Scientist: The target is a Uma2 family endonuclease from Accumulibacter sp.: MPRDGRGDDFVDRFAECLGSGPSASYMVRVQNPIVLDERSEPQPDIALVKRANYADRHPTPADVLLIVEVSDTTLDYDRDVKFALYARHGIPEVWLCDVKAGELAVFREPIEGQYRLMHKPTTSETVAPLWVPVVRVAVADVLA

The starting nanobody, numbered sequentially along its chain, is: EVQLVESGGGLVQAGGSLRLSCVASGITLRGKVIAWYRQPPGNERDWVATIMNESELLADSVKGRFTVSRDNAKNTLYLQMNSLEPEDTATYYCWDTLREIWGQGTLVTVSS

In silico complex, binder last:
């Protein structure tokens, strides 16, 4: 389902901030599929992936550095299914932007289909992807 | 307690090679995301590389010259530095990105 303009704006801000890093190392993909297994091909709002040619294949878990999901609903079922799927396939880090709450949640340490660590940085903090720690994201810049 | 200890630094001529080691204790490195950083004299720390399992990501400035590897039996990460240049002079650190734990560092000096 399409999200409203506020959700699209968050996606744009994340893409801009996360795309400011070393361009030879990784790529920012916006709403493009990744292939987790033969039955699972989600489209994250944003995925940071290793720089490679994806014309003939979609990224797999080995290619994925970070996923960002932007949600403008409070329905947890679809989110819980996606996050369990990402964790089961070893995606090391997922960020969830809750549009209505104006909050960012950072999920790490996937073990047995669950992320064992979660924290919510405040708007005065910065956060960086585990894989690309030089890319520091001011929370105020993406949640403003 | 998680500890990371770097070694292998020293003085090397431009064009030379060095291999740095990062020995971990208190965690098993398999499956962990660990980064290499360096701090040139009088400057801020710069990201150099990240490794998880058999997968690496390198900063633009070192791509093609540096590689990262690991030895699970020794719970050790390596940074292989080739074609060294004077601007590679720095104290090199390994860093557990999730736990935000730094090692003590090892100094690399590249003479021209």
């Amino acid at each position: 389902m399409p999200r409203d303009g506020r959700g699209d704006d968050f996606v744009d801000r994340f893409a801009e901030c996360l795309g400011s890093g070393p361009s030879a190392s990784y790529m920012v993909r916006v709403q493009n599929p990744i292939v987790l297994d033969e039955r699972s091909e989600p489209q994250p709002d944003i995925a940071l992936v290793k720089r490679a040619n994806y014309a003939d294949r979609h990224p797999t878990p080995a290619d994925v550095l970070l996923i960002v999901e932007v949600s403008d609903t409070t329905l947890d079922y679809d989110r819980d299914v996606k996050f369990a799927l990402y964790a089961r396939h070893g995606i090391p880090e997922v960020w969830l932007c809750d549009v209505k709450a104006g909050e960012l949640a950072v999920f790490r340490e996937p073990i047995e289909g669950q992320y064992r660590l979660m924290h919510k940085p405040t708007t005065s903090e910065t956060v960086a992807p585990l894989w690309v720690p030089v890319v520091r994201v001011a929370v105020a810049d993406v949640l403003a | 307690e998680v500890q990371l200890v770097e070694s292998g630094g020293g003085l090397v001529q431009a064009g030379g090679s060095l291999r740095l080691s990062c020995v971990a204790s208190g965690i098993t490195l398999r499956g962990k995301v660990i980064a290499w950083y360096r701090q040139p004299p009088g400057n801020e720390r710069d990201w150099v590389a990240t490794i998880m399992n058999e997968s690496e990501l390198l900063a633009d400035s070192v791509k093609g010259r540096f590689t990262v590897s690991r030895d699970n039996a020794k719970n050790t990460l390596y940074l292989q530095m080739n074609s060294l240049e004077p601007e590679d002079t720095a104290t090199y650190y390994c860093w557990d990105t999730l736990r935000e734990i730094w090692g003590q560092g090892t100094l690399v000096t590249v003479s021209s």

All structures and binding effects here are computed, not measured.

How is binding affected by the binder replacements S55->L/E56->Q?

Colleague: Very negatively, in the prediction. In CDR2, S55 hydrogen-bonds to target K50 and rests against target W131. Leucine keeps the W131 contact and reaches target A62, but loses the bond. Position 56 only grazes the target either way. The lost bond is a plausible cause, though neither replacement is tested alone.

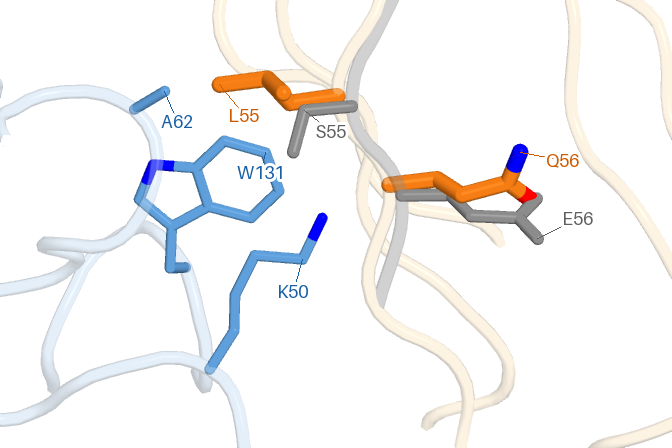
S55->L/E56->Q near target K50, A62 and W131, with old side chains gray, new ones orange and target residues blue. Each close-up shows one of several predicted models, with close polar atoms joined by dashes; a bond that most other predictions lack is treated as absent in the text.

Scientist: Rank M52->R against the starting design: which binds more strongly?

Colleague: The candidate is predicted to, and it becomes the best design so far. This CDR2 methionine touches only target W131. Arginine keeps that contact, lies against target P92 and hydrogen-bonds to the backbone of target G90. Its long stem and polar tip seem to suit the site, although binder D60 loses contact with target P22.

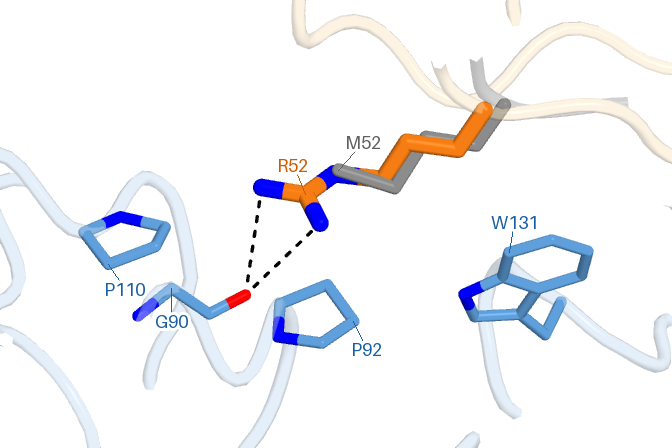
M52->R near target G90, P92 and W131.

Scientist: Should T50->Y be considered a downgrade from that design?

Colleague: Yes, a large predicted downgrade. Binder T50, in CDR2, sits against target W131 and hydrogen-bonds to its backbone. The tyrosine candidate cannot be placed reliably, so I can only infer that the ring is too bulky here.

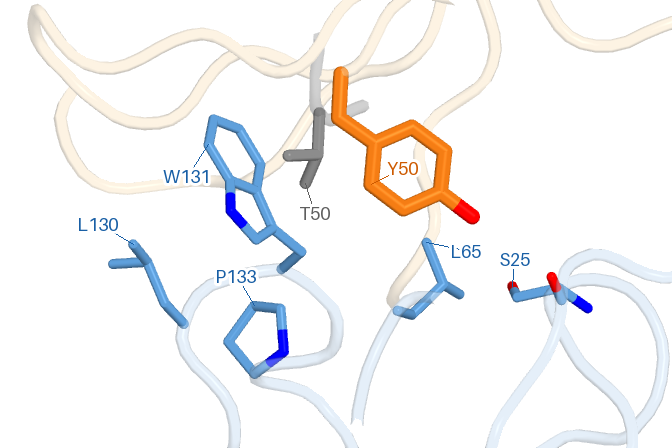
T50->Y near target L130, W131 and P133.

Scientist: Would L57->S hurt the binder's grip?

Colleague: Yes, it is expected to weaken binding greatly. L57 in CDR2 nestles against target S25, L65 and W131. No dependable arrangement emerges for serine, but a small polar side chain probably cannot cover this largely hydrophobic patch.

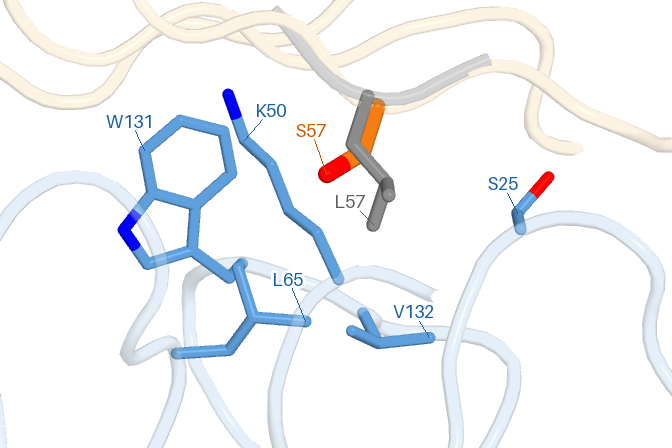
L57->S laid onto the earlier design's pose, near target S25, L65 and W131.

Scientist: Does A59->H/L98->D strengthen the hold?

Colleague: No, predicted binding gets weaker. L98 in CDR3 leans on target E109 and L117, whereas aspartate puts a negative charge beside that glutamate. Position 59 in CDR2 stays at the fringe. Repulsion may outweigh the gains elsewhere: a salt bridge from binder K32 to target E109, and renewed contact between binder D60 and target P22.

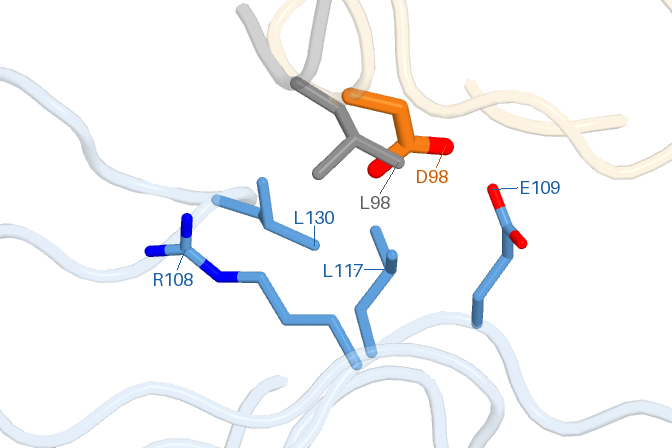
L98->D near target E109, L117 and L130.

Scientist: Is E56->Q/T97->I likely to gain or lose affinity?

Colleague: Likely to lose it, as modelled. In the best design so far, the backbone of E56 hydrogen-bonds to target K50, while glutamine only brushes the target. In CDR3, both threonine and isoleucine at 97 touch target L130. The lost bond or the added bulk could be responsible.

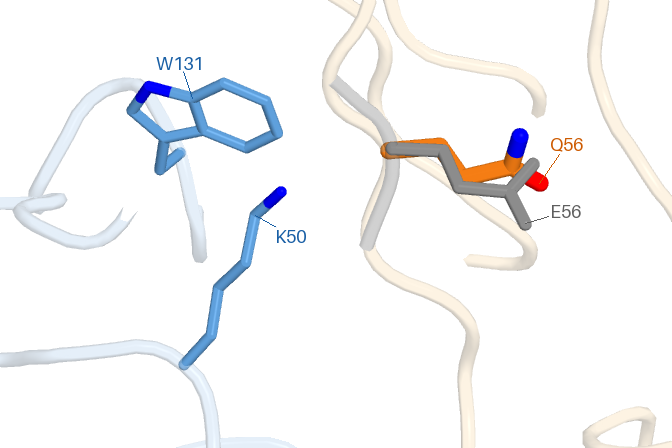
E56->Q near target K50 and W131.

Scientist: How is binding affected by I51->T/T97->V?

Colleague: Positively, according to the prediction, so both join R52 in the best design so far. Position 51 in CDR2 hardly meets target W131 before or after. Valine at 97 stays against target L130, which binder L98 now reaches too. Keeping threonine's shape without its hydroxyl may suit that leucine, but the credit belongs to the pair.

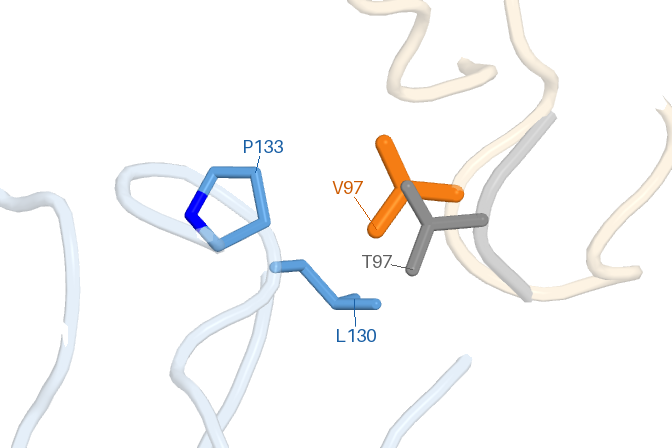
T97->V near target L130 and P133.

Scientist: Which binds more strongly, E54->D/L57->I or the best design so far?

Colleague: The candidate appears stronger in the prediction, and both replacements carry forward. Neither acidic residue at CDR2 position 54 makes a lasting target contact. Isoleucine at 57 retains target S25, L65 and W131 and adds target K50. Its different branching may fit better, though a contribution from D54 cannot be excluded.

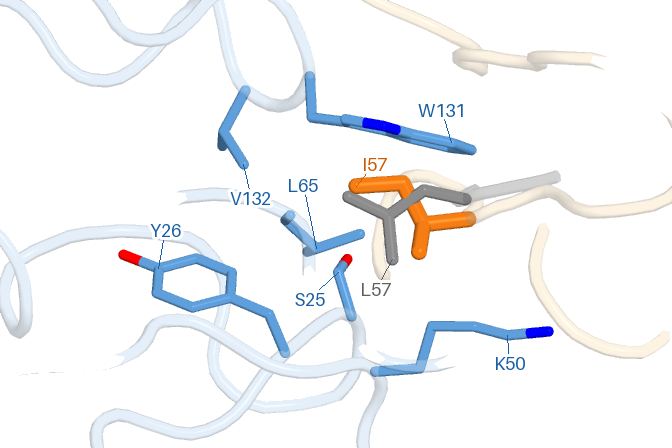
L57->I near target S25, K50, L65 and W131.

Scientist: Is T50->S a downgrade from this design?

Colleague: Yes, a severe one is predicted. Serine keeps both the contact with target W131 and the bond to its backbone, so those contacts don't explain it. Elsewhere, binder W47 and D60 leave target P22 and pick up target V132 and S23, respectively, while binder I57 reaches target Y26. Perhaps threonine's methyl group helps seat the whole interface.

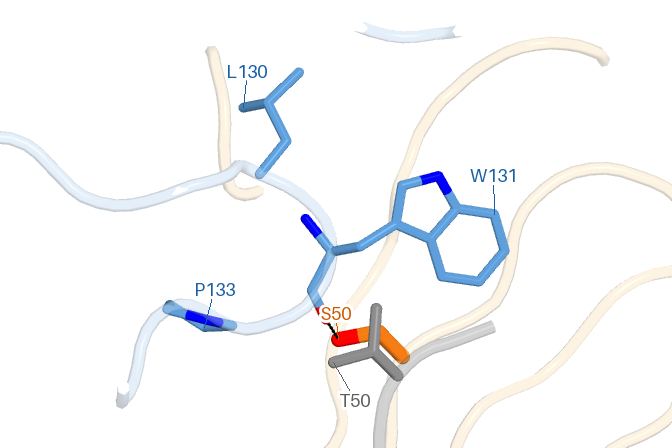
T50->S near target L130, W131 and P133.

Scientist: Would T50->D/I57->Y hurt the grip?

Colleague: Yes, computed binding weakens sharply. Both original residues lie against target W131, and the new contacts are uncertain. A charge at 50 or a large ring at 57 could each disturb that fit.

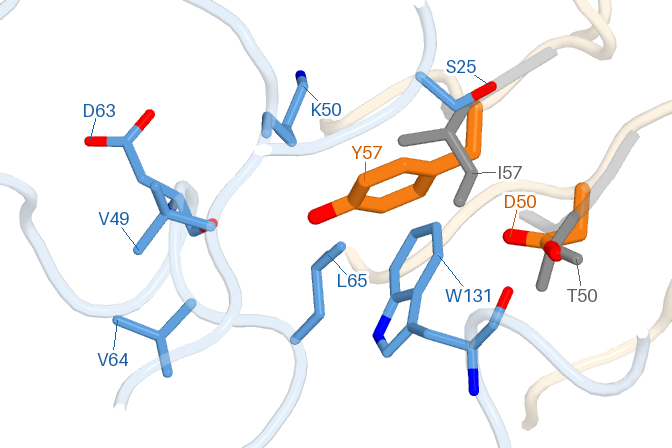
T50->D/I57->Y laid onto the earlier design's pose, near target S25, K50, L65 and W131.

Scientist: Does S55->Y/I57->Y strengthen the hold?

Colleague: No, binding is predicted to get much weaker. These replacements remove the serine that bonds to target K50 and the isoleucine that covers target L65 and W131. There is no trustworthy structure for the candidate, but two tyrosines may crowd the site.

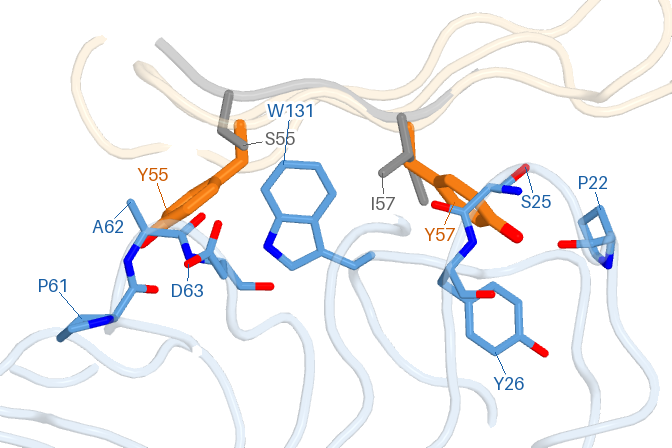
S55->Y/I57->Y laid onto the earlier design's pose, near target S25, A62 and W131.

Scientist: Would you expect T50->I/V97->I to gain or lose affinity?

Colleague: I would expect a heavy loss. Isoleucine branches like T50 but lacks a hydroxyl to bond with the backbone of target W131. At 97 it is larger than the valine touching target L130. Either could matter, and the candidate's position on the target is unclear.

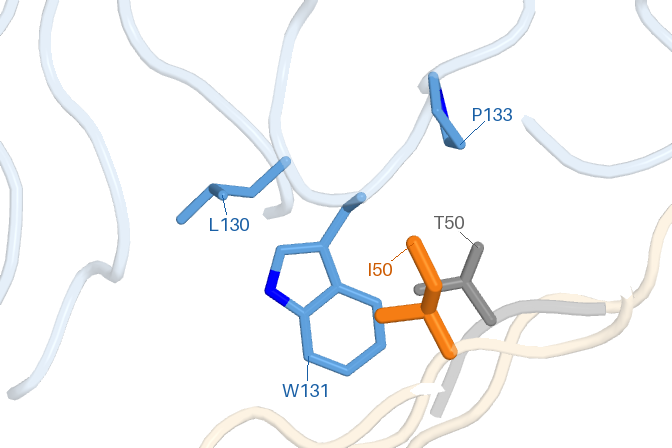
T50->I near target L130, W131 and P133.

Scientist: How is binding affected by R52->W/S55->Q?

Colleague: Negatively, by a wide predicted margin. Tryptophan still meets target P92 and W131 but gives up arginine's bond to the backbone of target G90. Glutamine keeps the bond to target K50 and touches target K50, A62 and W131. Keeping that bond is evidently not enough, and the cost may lie in the lost G90 bond or the greater size at 55.

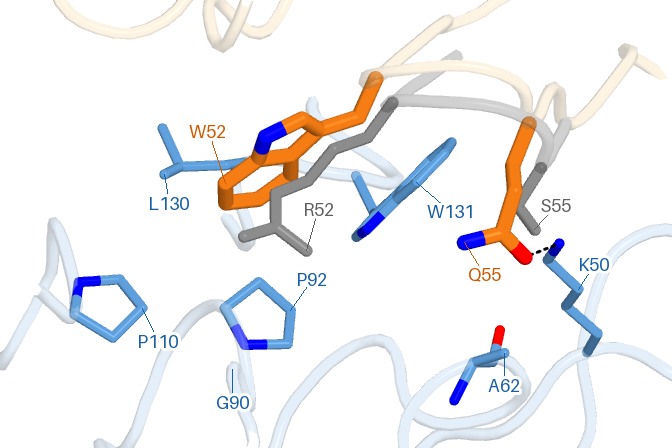
R52->W/S55->Q near target K50, A62, G90, P92 and W131.

Scientist: Rank S55->I/I57->E against the best design so far.

Colleague: The best design so far is predicted to bind far more strongly. Isoleucine cannot reproduce serine's bond to target K50, and glutamate would bring a charge to where I57 meets target L65 and W131. That is chemical inference, since the candidate has no reliable placement.

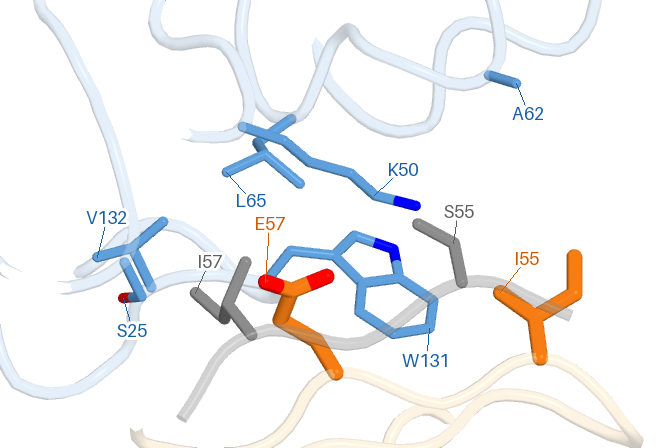
S55->I/I57->E near target K50, L65 and W131.

Scientist: Should W95->L count as a downgrade?

Colleague: No, it is essentially a lateral move in the prediction, and W95 stays. This CDR3 tryptophan rests on target P133, while leucine makes no consistent contact. That interaction seems to contribute little, perhaps because the binder's framework also covers the proline.

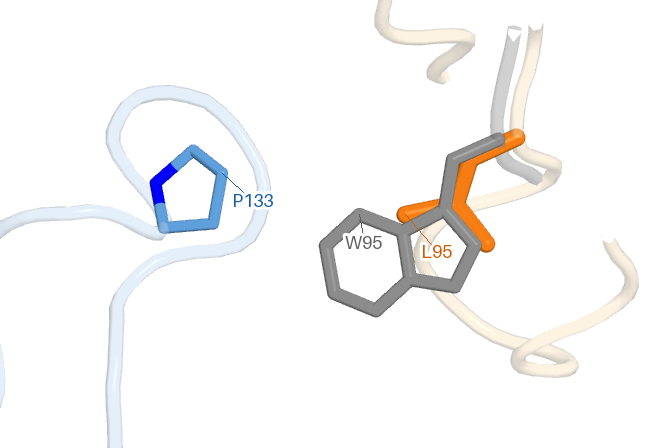
W95->L near target P133.

Scientist: Would A59->Y/L98->G hurt the grip?

Colleague: Yes, modelled binding falls a long way. L98 contacts target E109, L117 and L130, while glycine only skims L130. Tyrosine reaches target P22, where alanine merely grazed target S25. Binder D60 gains a hydrogen bond to that serine as binder I57 loses contact with it. Removing the leucine plausibly hurts, but so might the rearrangement around 59.

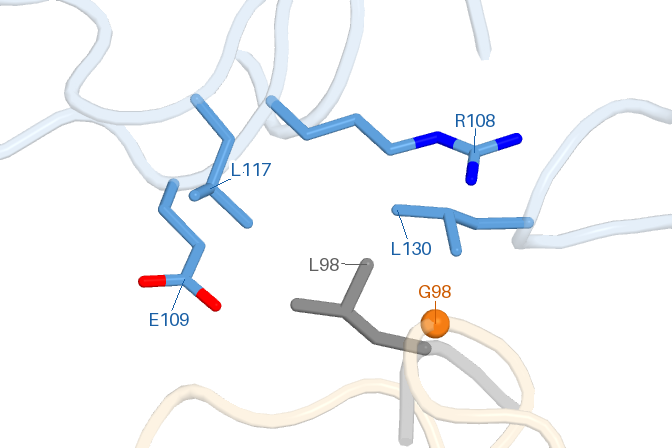
L98->G near target E109, L117 and L130.

Scientist: Which design is best overall?

Colleague: The one carrying I51->T/M52->R/E54->D/L57->I/T97->V. It is predicted to bind far better than the start, with a confidently modelled interface: EVQLVESGGGLVQAGGSLRLSCVASGITLRGKVIAWYRQPPGNERDWVATTRNDSEILADSVKGRFTVSRDNAKNTLYLQMNSLEPEDTATYYCWDVLREIWGQGTLVTVSS

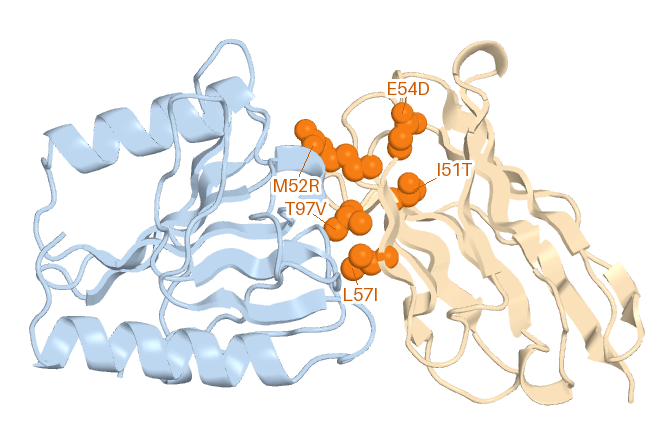
The final complex, with the target pale blue, the binder pale orange and side chains that differ from the start as orange spheres.

Scientist: What does this target want from a binder?

Colleague: The predictions favor a CDR2 fitted closely around target W131. That means threonine at 50 bonding to its backbone, arginine at 52 reaching the backbone of target G90, a small serine at 55 bonding to target K50, and a branched hydrophobic residue such as isoleucine at 57.

Around this core, binder V33, V97 and L98 give target L130 nonpolar partners. Framework Y37 and W47 cover target P133, while binder L58, D60 and K63 hydrogen-bond around target A24 and S25, though these five are never varied. Position 95 tolerates leucine.

The predictions most clearly disfavor replacing T50, even with serine, or putting serine at 57. Paired replacements also suggest avoiding larger residues at 55, tryptophan at 52, tyrosine or glutamate at 57, isoleucine at 97, and aspartate or glycine at 98.